Biochemist: The target is a HIT domain-containing protein from Pezizomycotina.

Target sequence: MITFSTWQAFEDEHLDNKSLQLVIPKHHGAKLTDIPDDQLSEILPVVKKLASATGAENYNLLQNNGRLAHQVVDHVHFHMIPKPNPEEGMGIAWPAQKGDMDKLKQLHEALKSKM

Starting nanobody, numbered sequentially: QVQLQESGGGLVQAGGSLRLSCAASGNISRSFVMGWYRQAPGKEREFVAGIWPDITYYADSVKGRFTISRDNAKNTVYLQMNSLKPEDTAVYYCAALSDSLGLGYWGQGTQVTVSS

Computed backbone of the complex, before any changes:
Amino acid sequence: MITFSTWQAFEDEHLDNKSLQLVIPKHHGAKLTDIPDDQLSEILPVVKKLASATGAENYNLLQNNGRLAHQVVDHVHFHMIPKPNPEEGMGIAWPAQKGDMDKLKQLHEALKSKM
Amino acid sequence: QVQLQESGGGLVQAGGSLRLSCAASGNISRSFVMGWYRQAPGKEREFVAGIWPDITYYADSVKGRFTISRDNAKNTVYLQMNSLKPEDTAVYYCAALSDSLGLGYWGQGTQVTVSS
Repeated sequence: MITFSTWQAFEDEHLDNKSLQLVIPKHHGAKLTDIPDDQLSEILPVVKKLASATGAENYNLLQNNGRLAHQVVDHVHFHMIPKPNPEEGMGIAWPAQKGDMDKLKQLHEALKSKM
Repeated sequence: QVQLQESGGGLVQAGGSLRLSCAASGNISRSFVMGWYRQAPGKEREFVAGIWPDITYYADSVKGRFTISRDNAKNTVYLQMNSLKPEDTAVYYCAALSDSLGLGYWGQGTQVTVSS
């Protein structure tokens, strides 16, 4: 276990993936939006340190929010998932859909008005 | 494959204490969250406390009254419940959860009844 100021990192031993890391905030929050911003600002530097220390060249950083997004644990956590070859690591499937530029414009303006 | 067995439930007067235990059989890696949930009659199951791996966290309704701990040598998780209130009356479930496997293991539950 590796301890940072507001986060802890440790190995995930469930899968055959080697050097898979879990990164967990000390502050409790069920969703990403529950974690204070000053603690969230630490996560990317922590992942950068872990990537360097493990020597991972290819990897995914994943954080799931909500049951439909495969969150089962009710505490925020990040996965650092090395992809050392095509057979190991995370597979990503993004089903392609035909784009609708008018709908995308509407989504953009709606989002922009809420920022 | 994991099996969880709760014990330590019972009837207690308000202001009293109980200690729940959850014995795990099988291989639980430290990437599993061990936790406690509860369900009162007619209500949805709600989160109570979790430990992962050394970080403890609690629902607001039990903070300061309940303490989760574990003994790795015994493969057992505990919930110390102090200053019990009638609204703590529920069936308490032990859980072992892993997002990486998309898995959850649950115990049978143990009844806690707090009388006024």

Structural biologist: The complexes are computer models, and every binding outcome is predicted from them rather than measured.

Biochemist: The first trial pairs I55V and Y57K in the binder's CDR2. I55 rests on the target's Q8, I24 and K26, and Y57 on its H28 and H75. What happens?

Structural biologist: The pair is predicted to impair binding, so the starting design remains the running best. The model cannot place this variant reliably. A shorter side chain at 55 and a lost ring at 57 could each weaken packing.

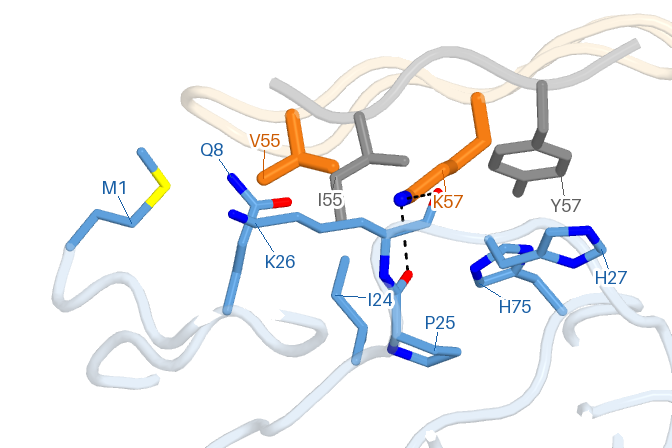
I55V and Y57K near target I24, K26 and H75, with old side chains gray, new ones orange and target residues blue. Only one of the repeated predictions is pictured each time, with dashes for its possible hydrogen bonds; only those that persist from model to model count as bonds in the text.

Biochemist: What about F32Y, in CDR1, where the phenylalanine lies against the target's H14?

Structural biologist: Predicted binding is about the same, and the substitution is not kept. Tyrosine still meets H14, and its hydroxyl apparently adds little.

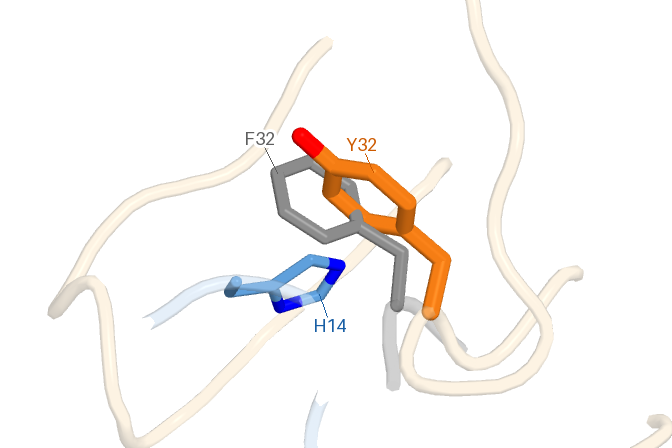
F32Y beside target H14.

Biochemist: D54 in CDR2 touches the target's M1. How does D54I fare?

Structural biologist: It comes out level in the prediction, so the aspartate stays. Isoleucine also contacts M1, and the binder's R30 picks up the target's E13. Position 54 seems to accept a charged or a hydrophobic side chain.

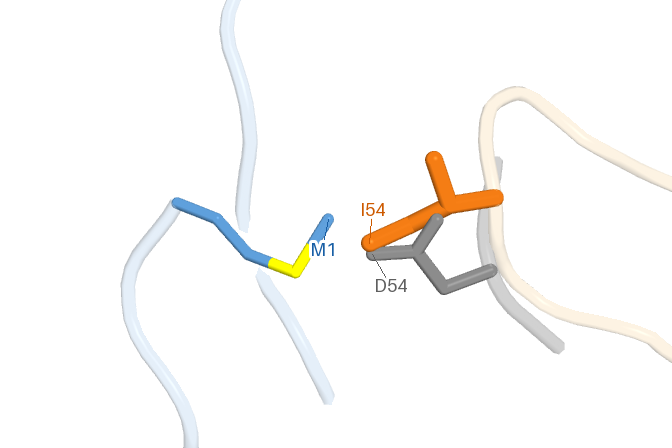
D54I beside target M1.

Biochemist: Next come S31G and D99S. S31 hydrogen-bonds to the target's D12. D99, in CDR3, sits against target Q71, V72, V73 and H77, hydrogen-bonding to H77 and the backbone of both valines.

Structural biologist: Together they are predicted to improve binding, and this becomes the running best. G31 only grazes D12 and L22, while S99 hydrogen-bonds to H77 and H79. A small neutral hydroxyl may suit those histidines while avoiding the cost of burying a charge, though the trial cannot separate the substitutions.

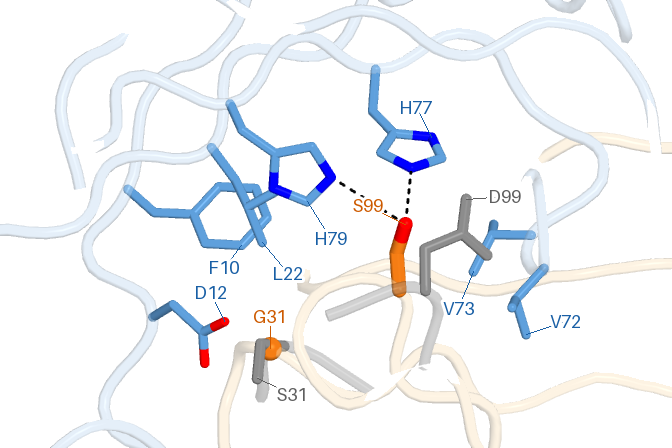
S31G and D99S with target D12, L22, H77 and H79.

Biochemist: And I55L, at the isoleucine touching target Q8, I24 and K26?

Structural biologist: That is predicted to stabilize the complex and is carried forward. Leucine keeps I24 and K26 but leaves Q8, and the binder's framework F47 gains contact with target D74. Since the isomers are equal in size, shape is the likely reason: leucine branches farther from the backbone and may settle better here.

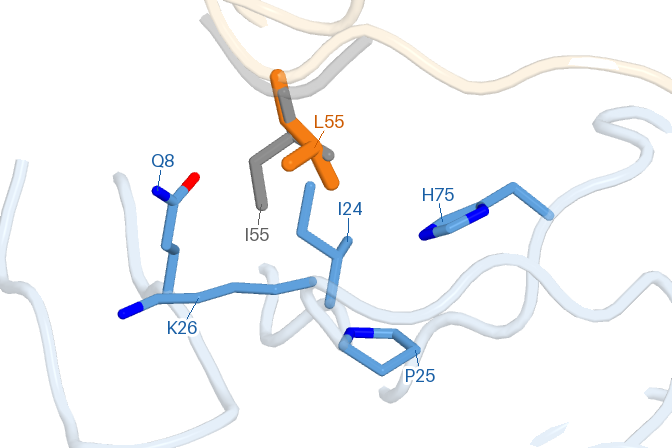
I55L with target Q8, I24 and K26.

Biochemist: Now P53V with S98E. P53 in CDR2 leans on the target's M1 and F10, while S98 in CDR3 just brushes its V72.

Structural biologist: This variant comes out far behind in the prediction and is dropped. No dependable binding position emerges. Losing proline may loosen CDR2, or glutamate may be unwelcome near the target's acidic E11 to E13 stretch, but there are no contacts to settle it.

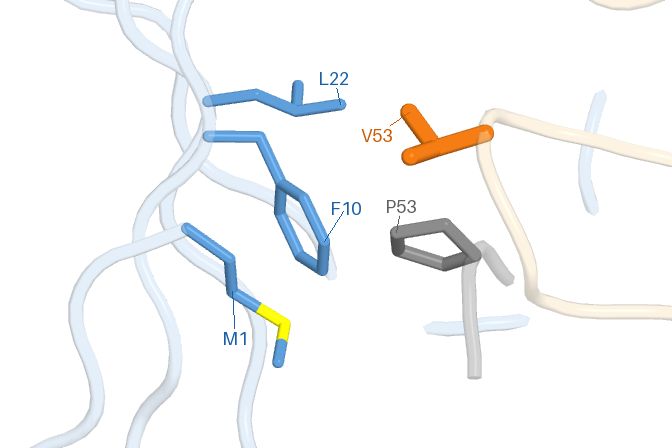
P53V with target M1, F10 and L22.

Biochemist: What of G31S with V33A, both in CDR1? The glycine hardly reaches target D12 and L22, and the valine contacts V73.

Structural biologist: They come out ahead in the prediction, giving a new running best. The restored serine hydrogen-bonds to D12 and H14. Alanine still touches V73, while the binder's W52 gains target H75 and its L97 gains V73. The hydrogen bonds may help, and a smaller residue at 33 may let its neighbors close in, but the credit cannot be divided.

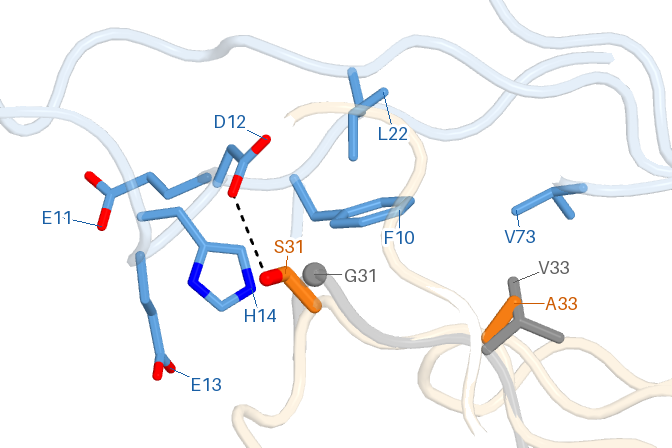
G31S and V33A with target D12, H14 and V73.

Biochemist: F32 still lies against the target's H14. What does F32S do?

Structural biologist: It leaves predicted binding essentially unchanged and is not adopted. Serine hydrogen-bonds to H14, which perhaps makes up for the lost ring contact.

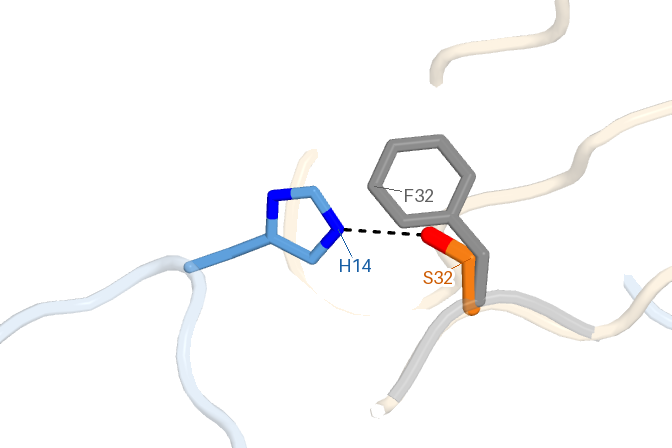
F32S beside target H14.

Biochemist: Suppose F32S comes with A33F, replacing the residues that touch target H14 and V73, respectively.

Structural biologist: The combination is predicted to destabilize the complex, so it is set aside. S32 again bonds to H14 and F33 touches V73. The binder's L55 gains target Q8, but its F47 loses D74. Because F32S alone is neutral, the phenylalanine is the likely cause, perhaps by crowding the space beside V73.

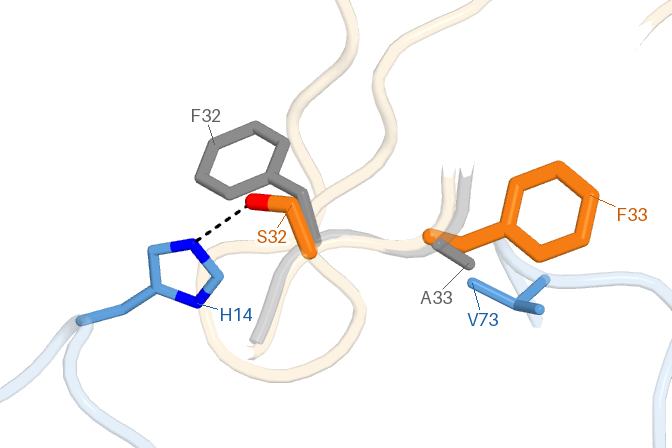
F32S and A33F with target H14 and V73.

Biochemist: Then there is A33Y with S98Y. A33 contacts the target's V73, and S98 only skims H14 and V72.

Structural biologist: These are predicted to impair binding severely, and neither is kept. Y33 touches V73, and Y98 lies against D12 and H14, hydrogen-bonding to D12. However, the binder's S31 trades its D12 bond for the backbone of E11, and its Y37 and F47 both lose target D74. The added rings may make room for themselves at the expense of existing contacts.

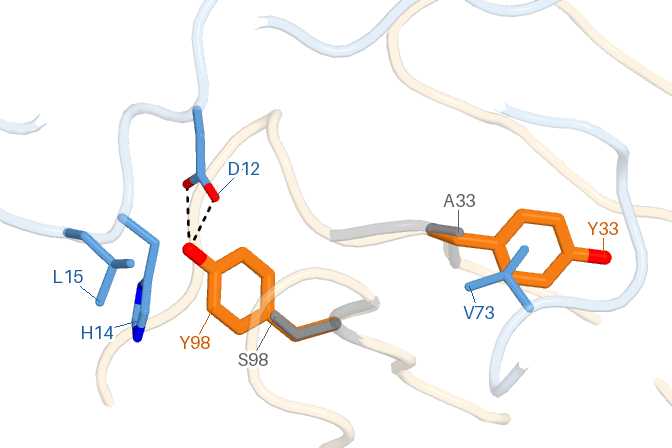
A33Y and S98Y with target D12, H14 and V73.

Biochemist: How about F32Y with L101I in CDR3? Both original residues rest on the target's H14.

Structural biologist: The prediction is roughly a tie, so the running best stands. Both replacements still meet H14. The binder's S31 switches from target D12 to the backbone of E11, and its W52 loses H75, with little net effect. The surface around H14 seems tolerant of modest changes.

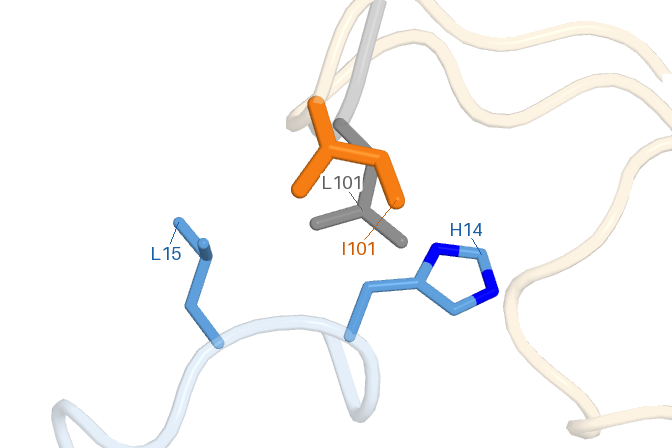
L101I with target H14 and L15.

Biochemist: W52 in CDR2 spans target F10, L22, I24, V73, H75 and H77. What is the result of W52Y?

Structural biologist: It is predicted to destabilize the complex greatly, and tryptophan stays. Tyrosine keeps L22, I24, V73 and H77 but misses F10 and H75. The binder's P53 also moves from target M1 to L22, and its F47 loses D74. Tryptophan's larger double ring probably covers this mostly hydrophobic patch in a way that tyrosine cannot.

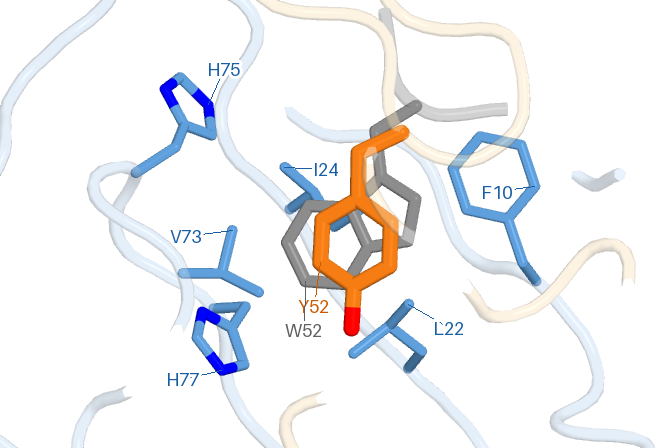
W52Y with target F10, L22, I24, V73, H75 and H77.

Biochemist: And W52V with L55N, changing that same tryptophan and the leucine on target I24 and K26?

Structural biologist: The pair falls far behind in the prediction and is discarded. Valine reaches only I24 and H75, and asparagine hydrogen-bonds to the backbone of K26. The nanobody shifts, its S31 losing target D12 and its A33 losing V73. New hydrogen bonds to target Q8 and the D74 backbone apparently cannot replace the hydrophobic packing, although the blame may be shared.

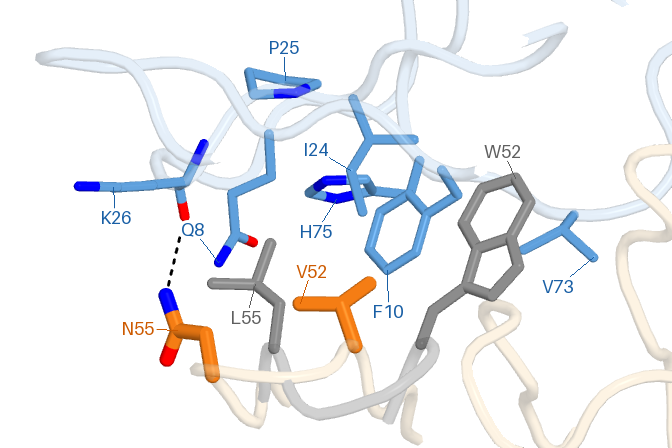
W52V and L55N with target F10, I24, K26 and H75.

Biochemist: S31 hydrogen-bonds to the target's D12 and H14. What follows from S31P?

Structural biologist: A large impairment of binding is predicted, so serine remains. Proline makes no lasting contact, and the nanobody repositions: its F32 moves onto target F10, E11 and D12, while its W52 loses F10. A missing hydroxyl is probably not the whole story, since glycine is accommodated earlier. Proline's constrained backbone may distort CDR1.

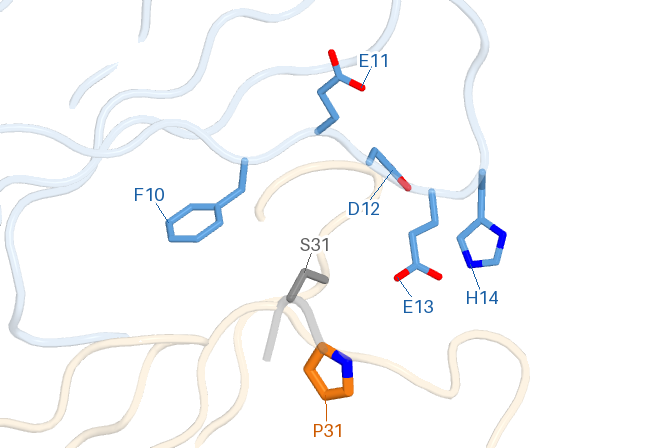
S31P with target F10, D12 and H14.

Biochemist: Y57 lies against target H28 and H75. How does Y57H compare?

Structural biologist: It comes out behind in the prediction and is not retained. Histidine keeps H28 but loses H75. The binder's Y37 also loses its hydrogen bond to target D74, and its F47 leaves H28 and D74. The larger tyrosine may bridge the target's histidines and help seat the framework.

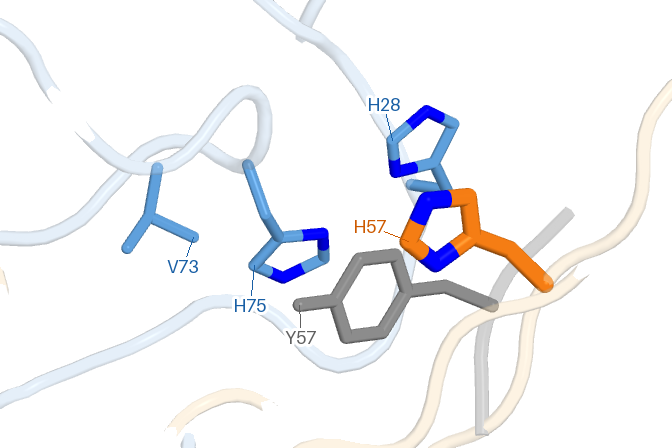
Y57H with target H28, V73 and H75.

Biochemist: Consider S31I with P53L. The serine bonds to target D12 and H14, and the proline contacts M1 and F10.

Structural biologist: They are predicted to destabilize the complex sharply and are left behind. The model finds no convincing arrangement, so any explanation is tentative. Isoleucine puts hydrophobic bulk at a polar site, and leucine removes proline's restraint on the loop.

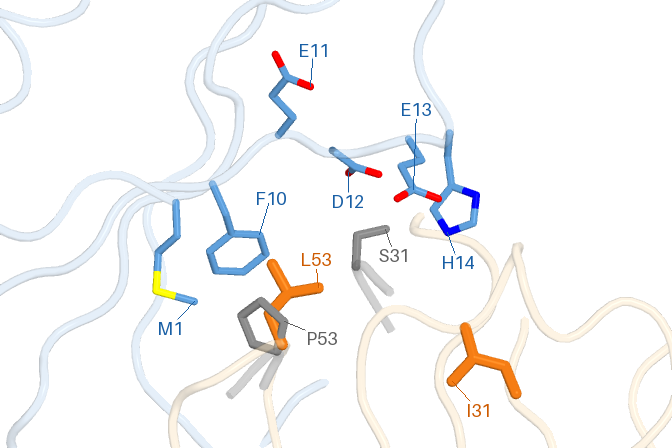
S31I and P53L laid onto the earlier design's pose, with target M1, F10, D12 and H14.

Biochemist: What about P53R alone, at that proline on target M1 and F10?

Structural biologist: It is predicted to impair binding, so proline is retained. Arginine keeps F10 but loses M1, and the binder's W52 loses target H75. Proline may both fit this nonpolar spot and hold the neighboring tryptophan in place, which would be consistent with the valine and leucine variants too.

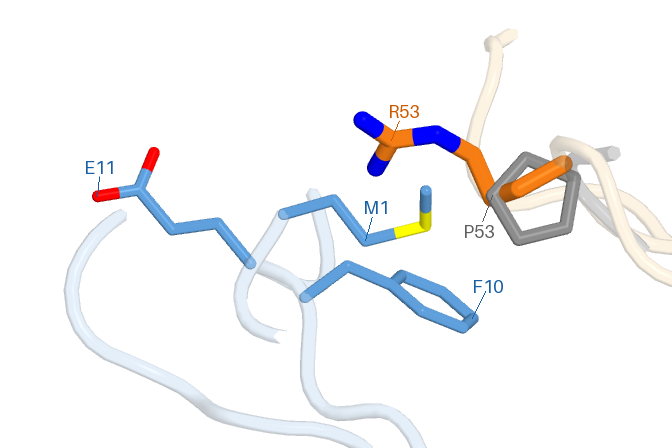
P53R with target M1, F10 and E11.

Biochemist: L55 rests on the target's I24 and K26. What does L55Y do?

Structural biologist: The prediction puts it behind the running best, and leucine stays. Tyrosine touches Q8 and K26 and hydrogen-bonds to the K26 backbone, but gives up I24, while the binder's W52 loses target H75. A close aliphatic fit against I24 seems to be worth more than that hydrogen bond.

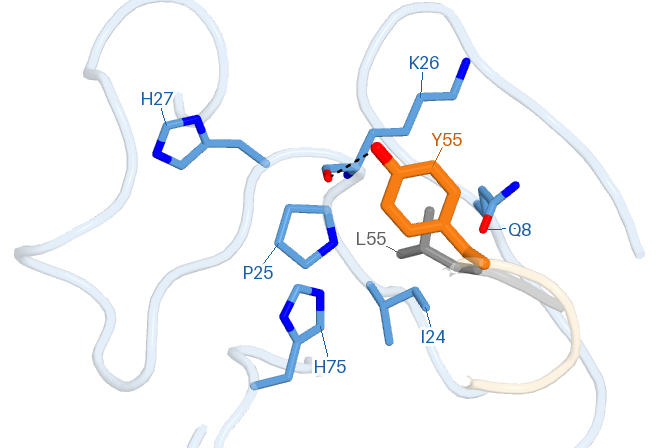
L55Y with target Q8, I24 and K26.

Biochemist: Which design is best overall?

Structural biologist: The one carrying V33A, I55L and D99S, with position 31 back at serine. It comes out far ahead of the start in the prediction, though confidence in its modeled interface is only moderate.

Final sequence: QVQLQESGGGLVQAGGSLRLSCAASGNISRSFAMGWYRQAPGKEREFVAGIWPDLTYYADSVKGRFTISRDNAKNTVYLQMNSLKPEDTAVYYCAALSSSLGLGYWGQGTQVTVSS

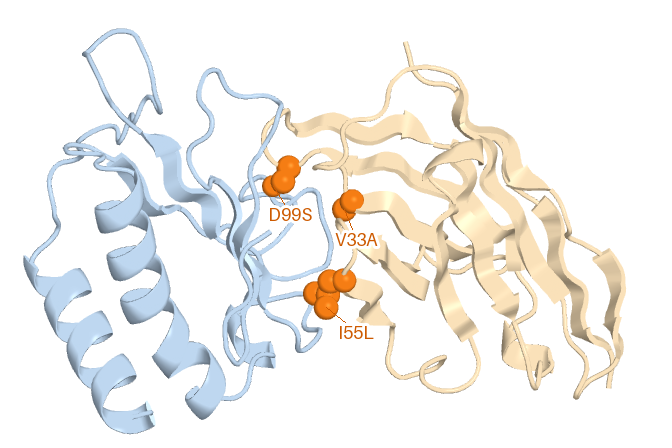
The final complex, with the target pale blue, the binder pale orange and side chains that differ from the start as orange spheres.

Biochemist: So what does this target want from a binder?

Structural biologist: The predictions favor a CDR2 built around tryptophan at 52, covering the target's F10, L22, I24, V73, H75 and H77. Around it they favor proline at 53 on M1 and F10, leucine at 55 on I24 and K26, and tyrosine at 57 across H28 and H75. The binder's Y37 and F47 add framework contacts with target D74.

Elsewhere they lean toward small side chains: serine at 31 for the target's D12 and H14, alanine at 33 against V73, and serine at 99 for H77 and H79, though each of these comes from a paired substitution. Binder positions 32, 54 and 101 tolerate the replacements tried.

The predictions argue against shrinking 52 or 57, replacing the proline at 53, putting proline at 31, and placing aromatic rings at 33 or 55. Bulk or negative charge at 98 is suspect, but never appears alone. Extra hydrogen bonds do not seem to pay when they cost the packing around the tryptophan.